# Swapping residues in a nanobody against an SH3b domain-containing protein

The target is an SH3b domain-containing protein from Streptomyces termitum.

Target sequence: MAVKYYPVAPGYRLNVRSGPGTHYPVVRVLAEGATVPVHCQKPGEWVTGPYGTSCVWDSIGAGQYVSDSYVRTGSDGYVAPRCA

Starting nanobody, numbered sequentially along the chain: EVQLVESGGGQVETGGSLRLSCQASGSLSSIDVMAWFRQRPGKEREFVATIISATGSTTYGSSVKGRFTISRDNAKSTVYLQMNSLKPEDTAVYYCYALDERGISWGQGTQVTVSS

A model of the two together, with the target as the first chain:
């Protein structure tokens, strides 16, 4: 199945990290209105964002992770395969 | 979907202790994350404590850190929340949470009431 794109919460710029937590370096920042490809998901640091408190992190590319708490997937759980 | 059953709630005086239990259907090794949340009267559900299965790593909400301890017993498929030095502000319904590859499961909740 093709990778689905999901919008970042309206009004937010979003840090993209090299791993699933805020202690990983920011590798780029997504502008307001961004949409992201969610390739796979894995648990990591708990983050509170506009869609609630979540430990789910979305891999949006090689070495690129965002907290699912800022991504409108329409689901609290996984919407993509778990990362290997 | 994992079935979760909480127990161990009740009424206790300020400064007292309680231990909550959450029994999961099936093996804890198939569950990515176990956690406790609580809902205080008139408030939204808030994070309390978590344990990540792969690493055994634990994390706590700032209001409970140093007083609450999450642990697990894999043989019993059970996760515990040891609550010490309880305060009236800890009064809430406590919910067990599990994340596995099928999604998120919540328990029914158990009431904890801390009297002054």
């Amino acid at each position: 199945m093709a990778v689905k794109y999901y919008p970042v919460a309206p009004g937010y710029r979003l840090n993209v990290r090299s791993g699933p937590g805020t202690h990983y370096p920011v590798v780029r920042v997504l502008a307001e209105g961004a949409t992201v490809p969610v390739h796979c998901q894995k648990p990591g640091e708990w983050v509170t964002g506009p869609y609630g408190t979540s430990c789910v992190w979305d891999s949006i590319g090689a070495g690129q992770y965002v907290s699912d708490s800022y991504v409108r997937t329409g689901s609290d759980g996984y919407v993509a395969p778990r990362c290997a | 979907e994992v079935q979760l059953v909480e127990s161990g709630g009740g009424q206790v005086e300020t400064g007292g202790s309680l231990r909550l239990s959450c029994q999961a259907s099936g093996s804890l090794s198939s569950i990515d994350v176990m956690a406790w949340f609580r809902q205080r009267p008139g408030k939204e559900r808030e994070f309390v404590a978590t344990i990540i299965s792969a690493t055994g790593s634990t994390t706590y909400g700032s209001s409970v850190k140093g007083r609450f301890t999450i642990s697990r017993d894999n043989a019993k498929s059970t996760v515990y929340l040891q609550m010490n030095s309880l305060k009236p502000e800890d009064t809430a319904v406590y919910y067990c949470y599990a994340l596995d590859e099928r999604g998120i499961s919540w328990g029914q909740g158990t009431q904890v009431t801390v009297s002054s």

Every statement about binding here rests on a prediction, with structures and outcomes alike computed rather than measured.

## Round 1: L99→M

The swap L99→M in the nanobody's CDR3 is predicted to weaken binding. Leucine rests against target Y78, and methionine keeps that contact while also reaching target V56. The contacts alone do not explain the decline, though a more flexible chain may cost more to hold in place. The starting design remains the current lead.

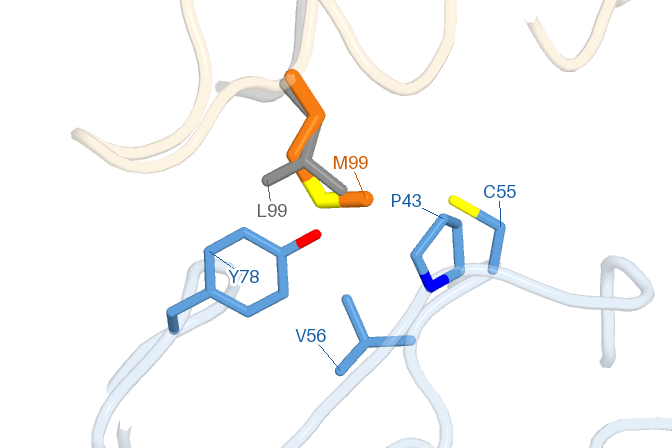
L99→M beside target P43, C55, V56 and Y78, with the old side chain in gray, the new one in orange and target residues in blue. Only one of the repeated predictions is pictured each time, with dashes for its possible hydrogen bonds; the discussion ignores those that don't recur across predictions.

## Round 2: E101→G

With E101→G in CDR3, predicted affinity is lower. The glutamate lies against target R82 and forms a salt bridge with it, whereas the glycine variant cannot be placed reliably. Losing the charge pair is a likely cause, and glycine may also loosen the loop. E101 stays.

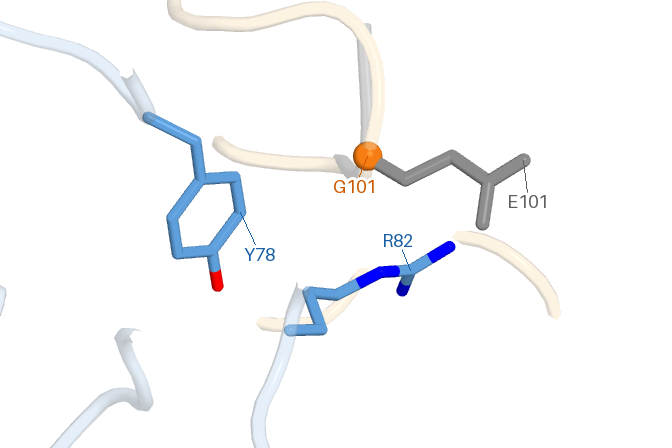
E101→G with target Y78 and R82.

## Round 3: D100→Y

D100→Y, also in CDR3, is predicted to strengthen binding. Aspartate and tyrosine both only graze target Y78, but neighbouring binder L99 gains a contact with target V56. The benefit may therefore be indirect, arising from a shift in the loop or the removal of a charge. This variant becomes the current lead.

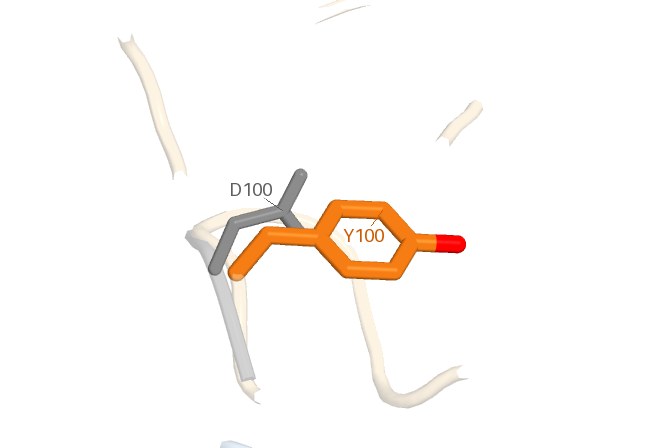
D100→Y, with no target residue near enough to be drawn.

## Round 4: L99→V

Shortening a CDR3 side chain with L99→V is expected to hurt badly. In the current lead, leucine spans target V56 and Y78, and with valine no dependable pose emerges. Valine is shorter and branches next to the backbone, so it may fail to reach this patch. Taken with round 1, this suggests that shape matters here as well as hydrophobicity. L99 is kept.

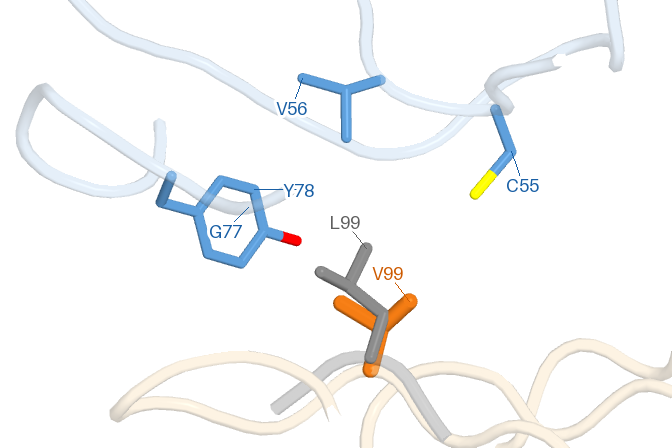
L99→V laid onto the earlier design's pose, near target C55, V56, G77 and Y78.

## Round 5: D32→R, V33→W, T50→Y

A variant with D32→R and V33→W in CDR1 and T50→Y in CDR2 is predicted to bind far more weakly. In the current lead, D32 hydrogen-bonds to target Y78 and pairs with target R82, V33 sits against target P43 and C55, and T50 hydrogen-bonds to target W46. The variant's placement is uncertain. Charge repulsion and crowding by the large rings are both plausible, but cannot be separated. All three swaps are dropped.

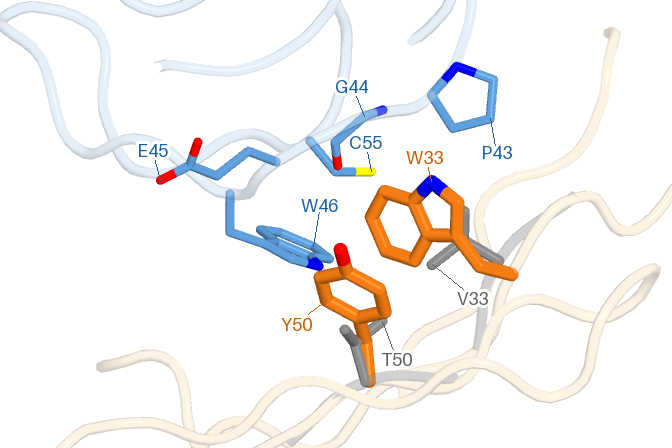
V33→W and T50→Y laid onto the earlier design's pose, with target P43, G44, E45, W46 and C55.

## Round 6: A54→S

Predicted affinity is essentially unchanged by A54→S in CDR2. Neither residue makes lasting contact with the target, so the added hydroxyl presumably has no partner there. The current lead keeps A54.

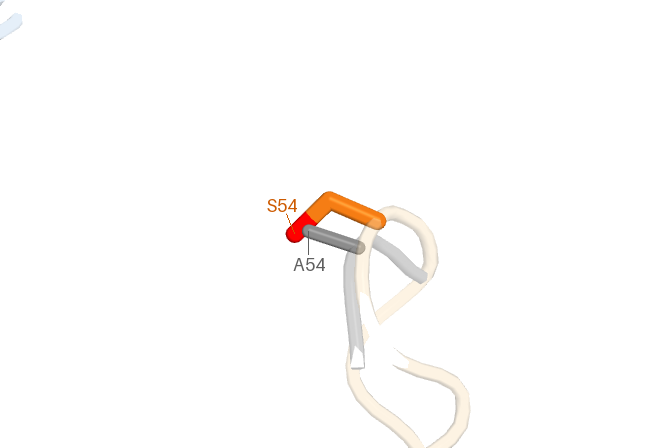
A54→S, with no target residue close enough to show.

## Round 7: M34→V, I104→V

Together, M34→V in CDR1 and I104→V in CDR3 are expected to help. Position 34 has no stable contact with the target before or after, and valine at 104 lies against target D76 just as isoleucine does. These contacts leave the gain unexplained, and neither swap can be credited alone. Both pass into the current lead.

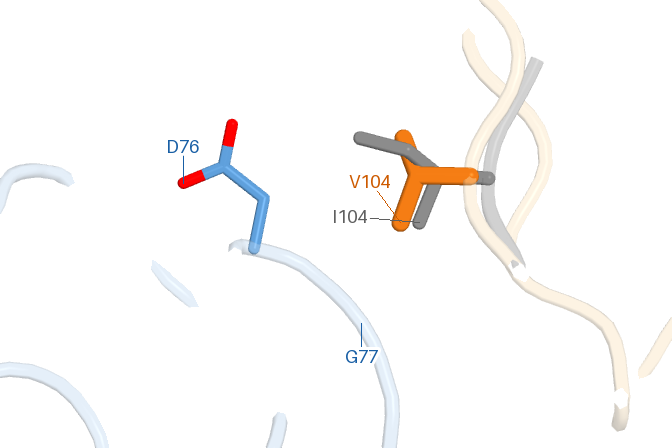
I104→V next to target D76 and G77.

## Round 8: T50→R, L99→M, E101→Q

Predicted affinity is much lower when T50→R in CDR2 joins L99→M and E101→Q in CDR3. The original residues meet target W46, the V56 and Y78 patch, and R82, respectively, while the variant has no trustworthy pose. Glutamine lacks the charge for a salt bridge, arginine may be too large beside target W46, and methionine is already unfavorable alone in round 1. Nothing is carried forward.

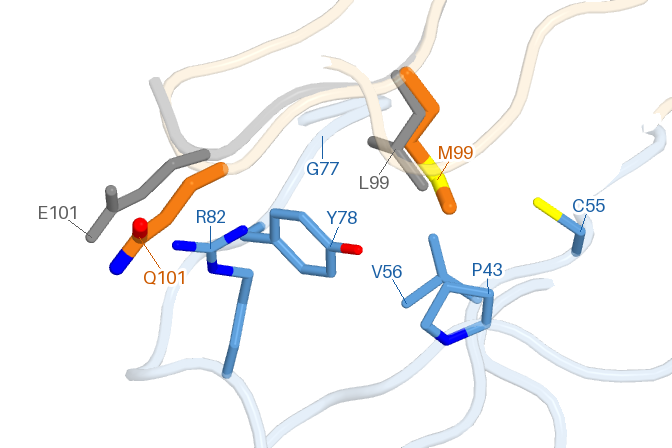
L99→M and E101→Q laid onto the earlier design's pose, among target residues including V56, Y78 and R82.

## Round 9: D32→R, L99→M, Y100→T

Combining D32→R in CDR1 with L99→M and Y100→T in CDR3 is predicted to weaken binding sharply. The new contacts cannot be read with confidence. Arginine puts a positive charge where D32 pairs with target R82, which could turn attraction into repulsion. The other swaps alter the residue lying on target V56 and Y78 and remove the tyrosine favored in round 3, so the blame may be shared. The current lead stands.

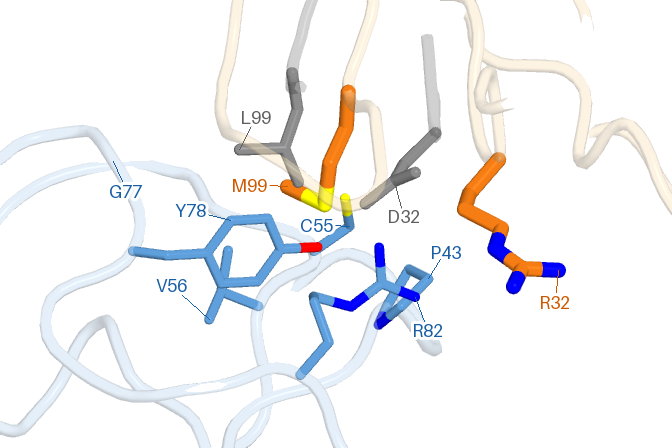
L99→M and D32→R, with target residues including C55, V56, Y78 and R82.

## Round 10: Y97→F, V104→G

The CDR3 pair Y97→F and V104→G is expected to hurt. Residue 97 trades its contact with target W46 for one with D76, while residue 104 leaves target D76 and only brushes G77 and Y78. Elsewhere, binder D32, F47 and L99 gain packing against target R82, T53 and G77, respectively. Those additions apparently do not make up for what is lost, and the pair is set aside.

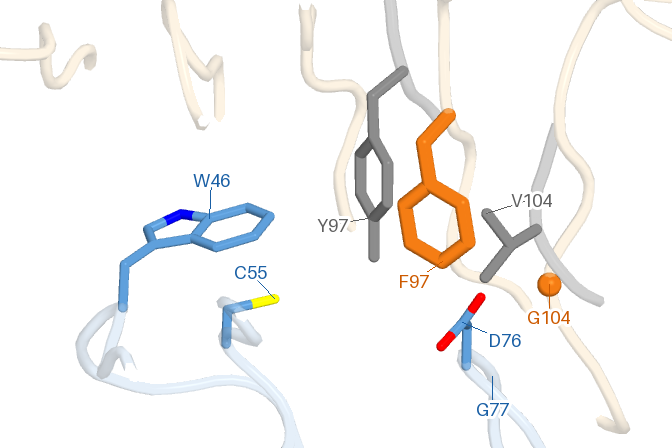
Y97→F and V104→G near target W46, C55, D76 and G77.

## Round 11: D32→N, V33→A, Y100→H

With D32→N and V33→A in CDR1 and Y100→H in CDR3, the nanobody is predicted to bind much more weakly. It settles into no reliable arrangement on the target. Asparagine keeps aspartate's size but gives up the charge that pairs with target R82, and alanine offers less surface to target P43 and C55. Either could matter, as could replacing Y100, despite its marginal contact with target Y78. None of the swaps is kept.

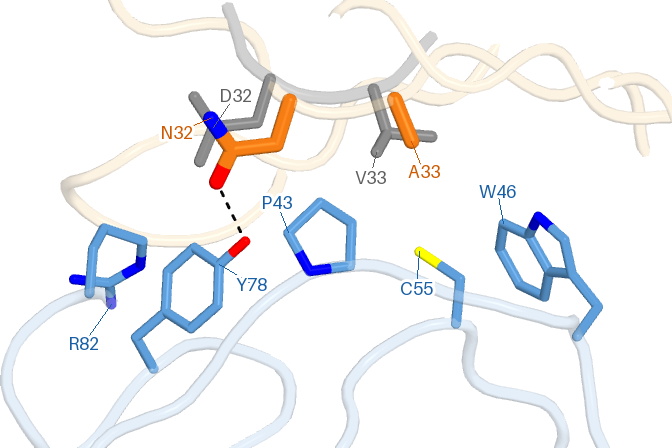
D32→N and V33→A with target P43, W46, C55, Y78 and R82.

## Round 12: T50→I, Y97→I

T50→I in CDR2 and Y97→I in CDR3 leave predicted affinity far lower. Both original residues touch target W46, and where the replacements sit is unresolved. Isoleucine has neither threonine's hydrogen-bonding hydroxyl nor tyrosine's flat ring, so the pair may fit poorly around the tryptophan. The current lead is unchanged.

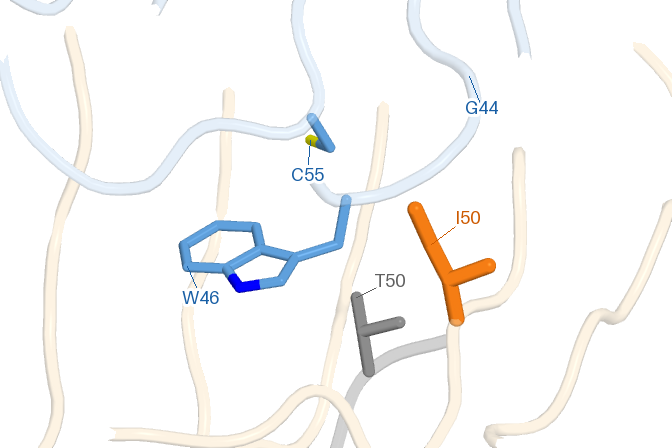
T50→I beside target G44, W46 and C55.

## Round 13: L99→W, Y100→E

The adjacent CDR3 swaps L99→W and Y100→E are expected to hurt severely. The current lead has L99 against target V56 and Y78, with Y100 at the fringe, but the variant yields no convincing complex. Tryptophan may overfill leucine's space, and glutamate restores the negative charge removed in round 3. Both are discarded.

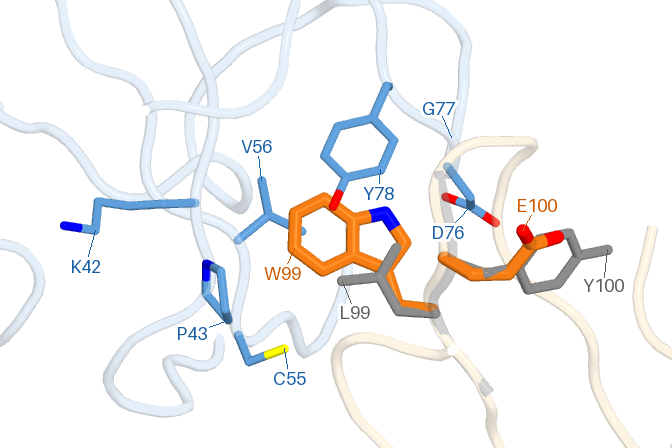
L99→W and Y100→E among target residues including K42, V56, D76 and Y78.

## Round 14: T50→K

On its own, T50→K in CDR2 is predicted to weaken binding greatly. Threonine nestles against target W46 and hydrogen-bonds to it, whereas the lysine variant cannot be positioned with any certainty. A long, charged side chain probably does not fit beside this ring, which may also apply to arginine in round 8. The swap is not adopted.

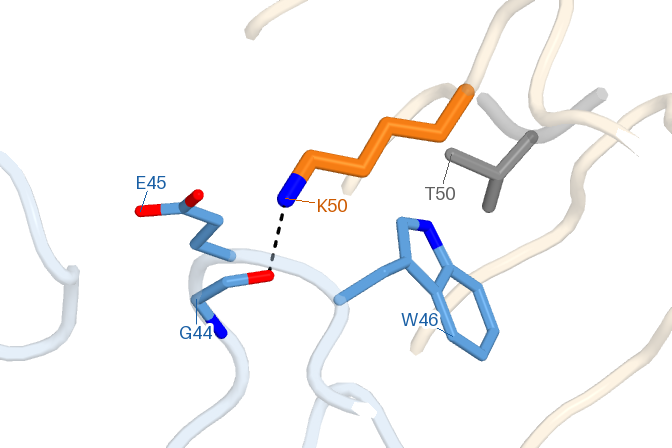
T50→K with target G44, E45 and W46.

## Round 15: V34→T, Y100→D, E101→P

Predicted affinity is lower after V34→T in CDR1 plus Y100→D and E101→P in CDR3. Proline still touches target R82 but loses the salt bridge. Residue 34 still has no steady contact, and residue 100 still skims target Y78. Binder L99 loses target V56, reversing the change seen in round 3. New packing of binder D32 against target R82 and of binder I52 against target G44 seems insufficient to compensate, and the current lead holds.

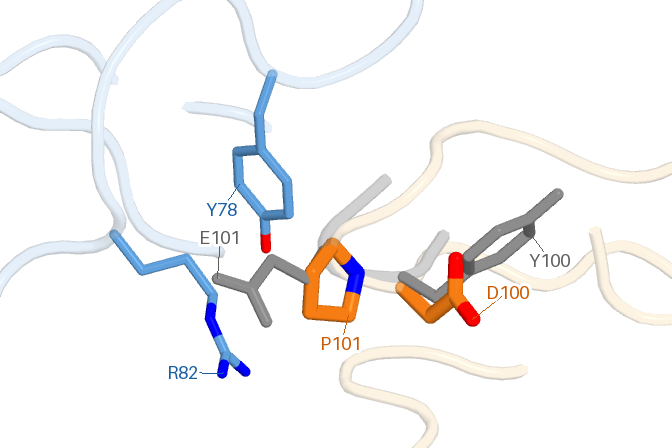
E101→P and Y100→D near target Y78 and R82.

## Round 16: D32→L, V33→I, T50→G

A design carrying D32→L and V33→I in CDR1 and T50→G in CDR2 is predicted to bind far more weakly. Its pose is too uncertain to interpret. Leucine's side chain cannot reproduce the polar bonds from D32 to target Y78 and R82, isoleucine adds bulk by target P43 and C55, and glycine removes the hydroxyl beside target W46. Their separate effects are unknown, and the set is dropped.

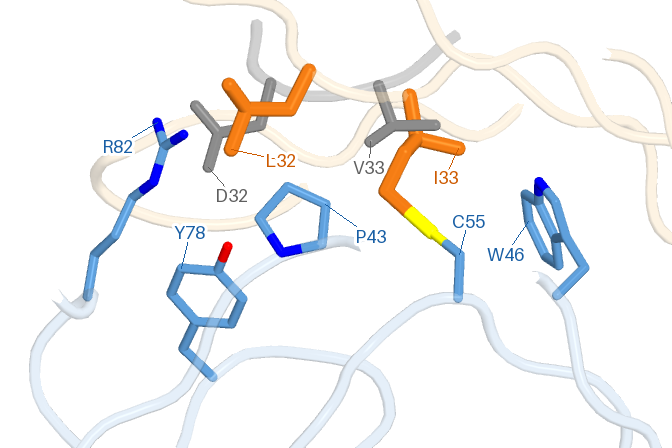
V33→I and D32→L with target P43, W46, C55, Y78 and R82.

## Round 17: T50→G, Y97→F, V104→A

With T50→G in CDR2 and Y97→F and V104→A in CDR3, the nanobody is predicted to bind more tightly. Residue 50 loses its hydrogen bond and now only grazes target W46. Residue 97 leaves that tryptophan for a faint contact with target D76, while A104 stays against D76.

Around them, binder F47 gains target T53 and binder I52 gains target G44 and C55. Binder F37 loses target W46 and T53, and L99 loses target V56. The smaller side chains may let the surfaces settle differently, though no single swap can take the credit. All three enter the current lead.

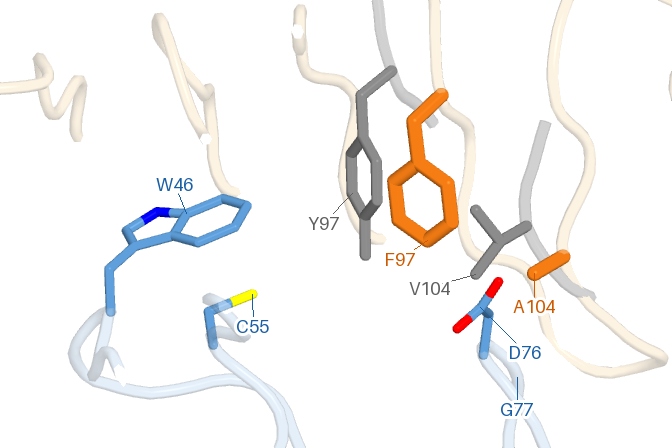
V104→A and Y97→F near target W46, C55, D76 and G77.

## The final design and what the target favors

The best design overall comes from round 17: EVQLVESGGGQVETGGSLRLSCQASGSLSSIDVVAWFRQRPGKEREFVAGIISATGSTTYGSSVKGRFTISRDNAKSTVYLQMNSLKPEDTAVYYCFALYERGASWGQGTQVTVSS

It differs from the start by M34→V, T50→G, Y97→F, D100→Y and I104→A. Its predicted affinity is far higher, and its interface is modelled with confidence.

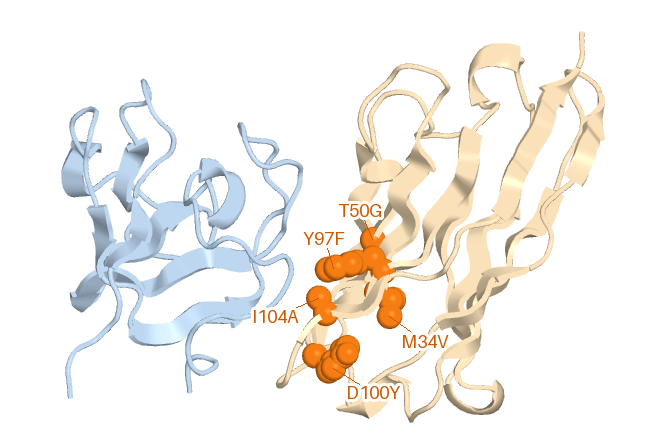
The whole final complex, with the target in pale blue, the binder in pale orange and side chains that differ from the start as orange spheres.

The predictions favor acidic residues at binder positions 32 and 101, both paired with target R82, with D32 also hydrogen-bonding to target Y78. Every variant that removes either charge fares worse, although only E101 is tested alone.

They also favor close packing around target W46, supplied in the final model by binder V33, A35, F47 and T59, while V33 and I52 cover target P43 and C55. Binder position 99, against target G77 and Y78, does better with leucine than with methionine or valine. Next to it, tyrosine at 100 is preferred to aspartate despite little direct contact. Target D76 meets binder A104 and hydrogen-bonds to framework W106.

Small residues appear to suit binder positions 50 and 104, but context matters, since G50 and F97 each appear in both a losing and a winning combination. At 104, valine and alanine keep the contact with target D76 that the glycine variant loses. The predictions argue against long or bulky side chains at 50, reshaping L99, and neutralizing or reversing the charges that face target R82.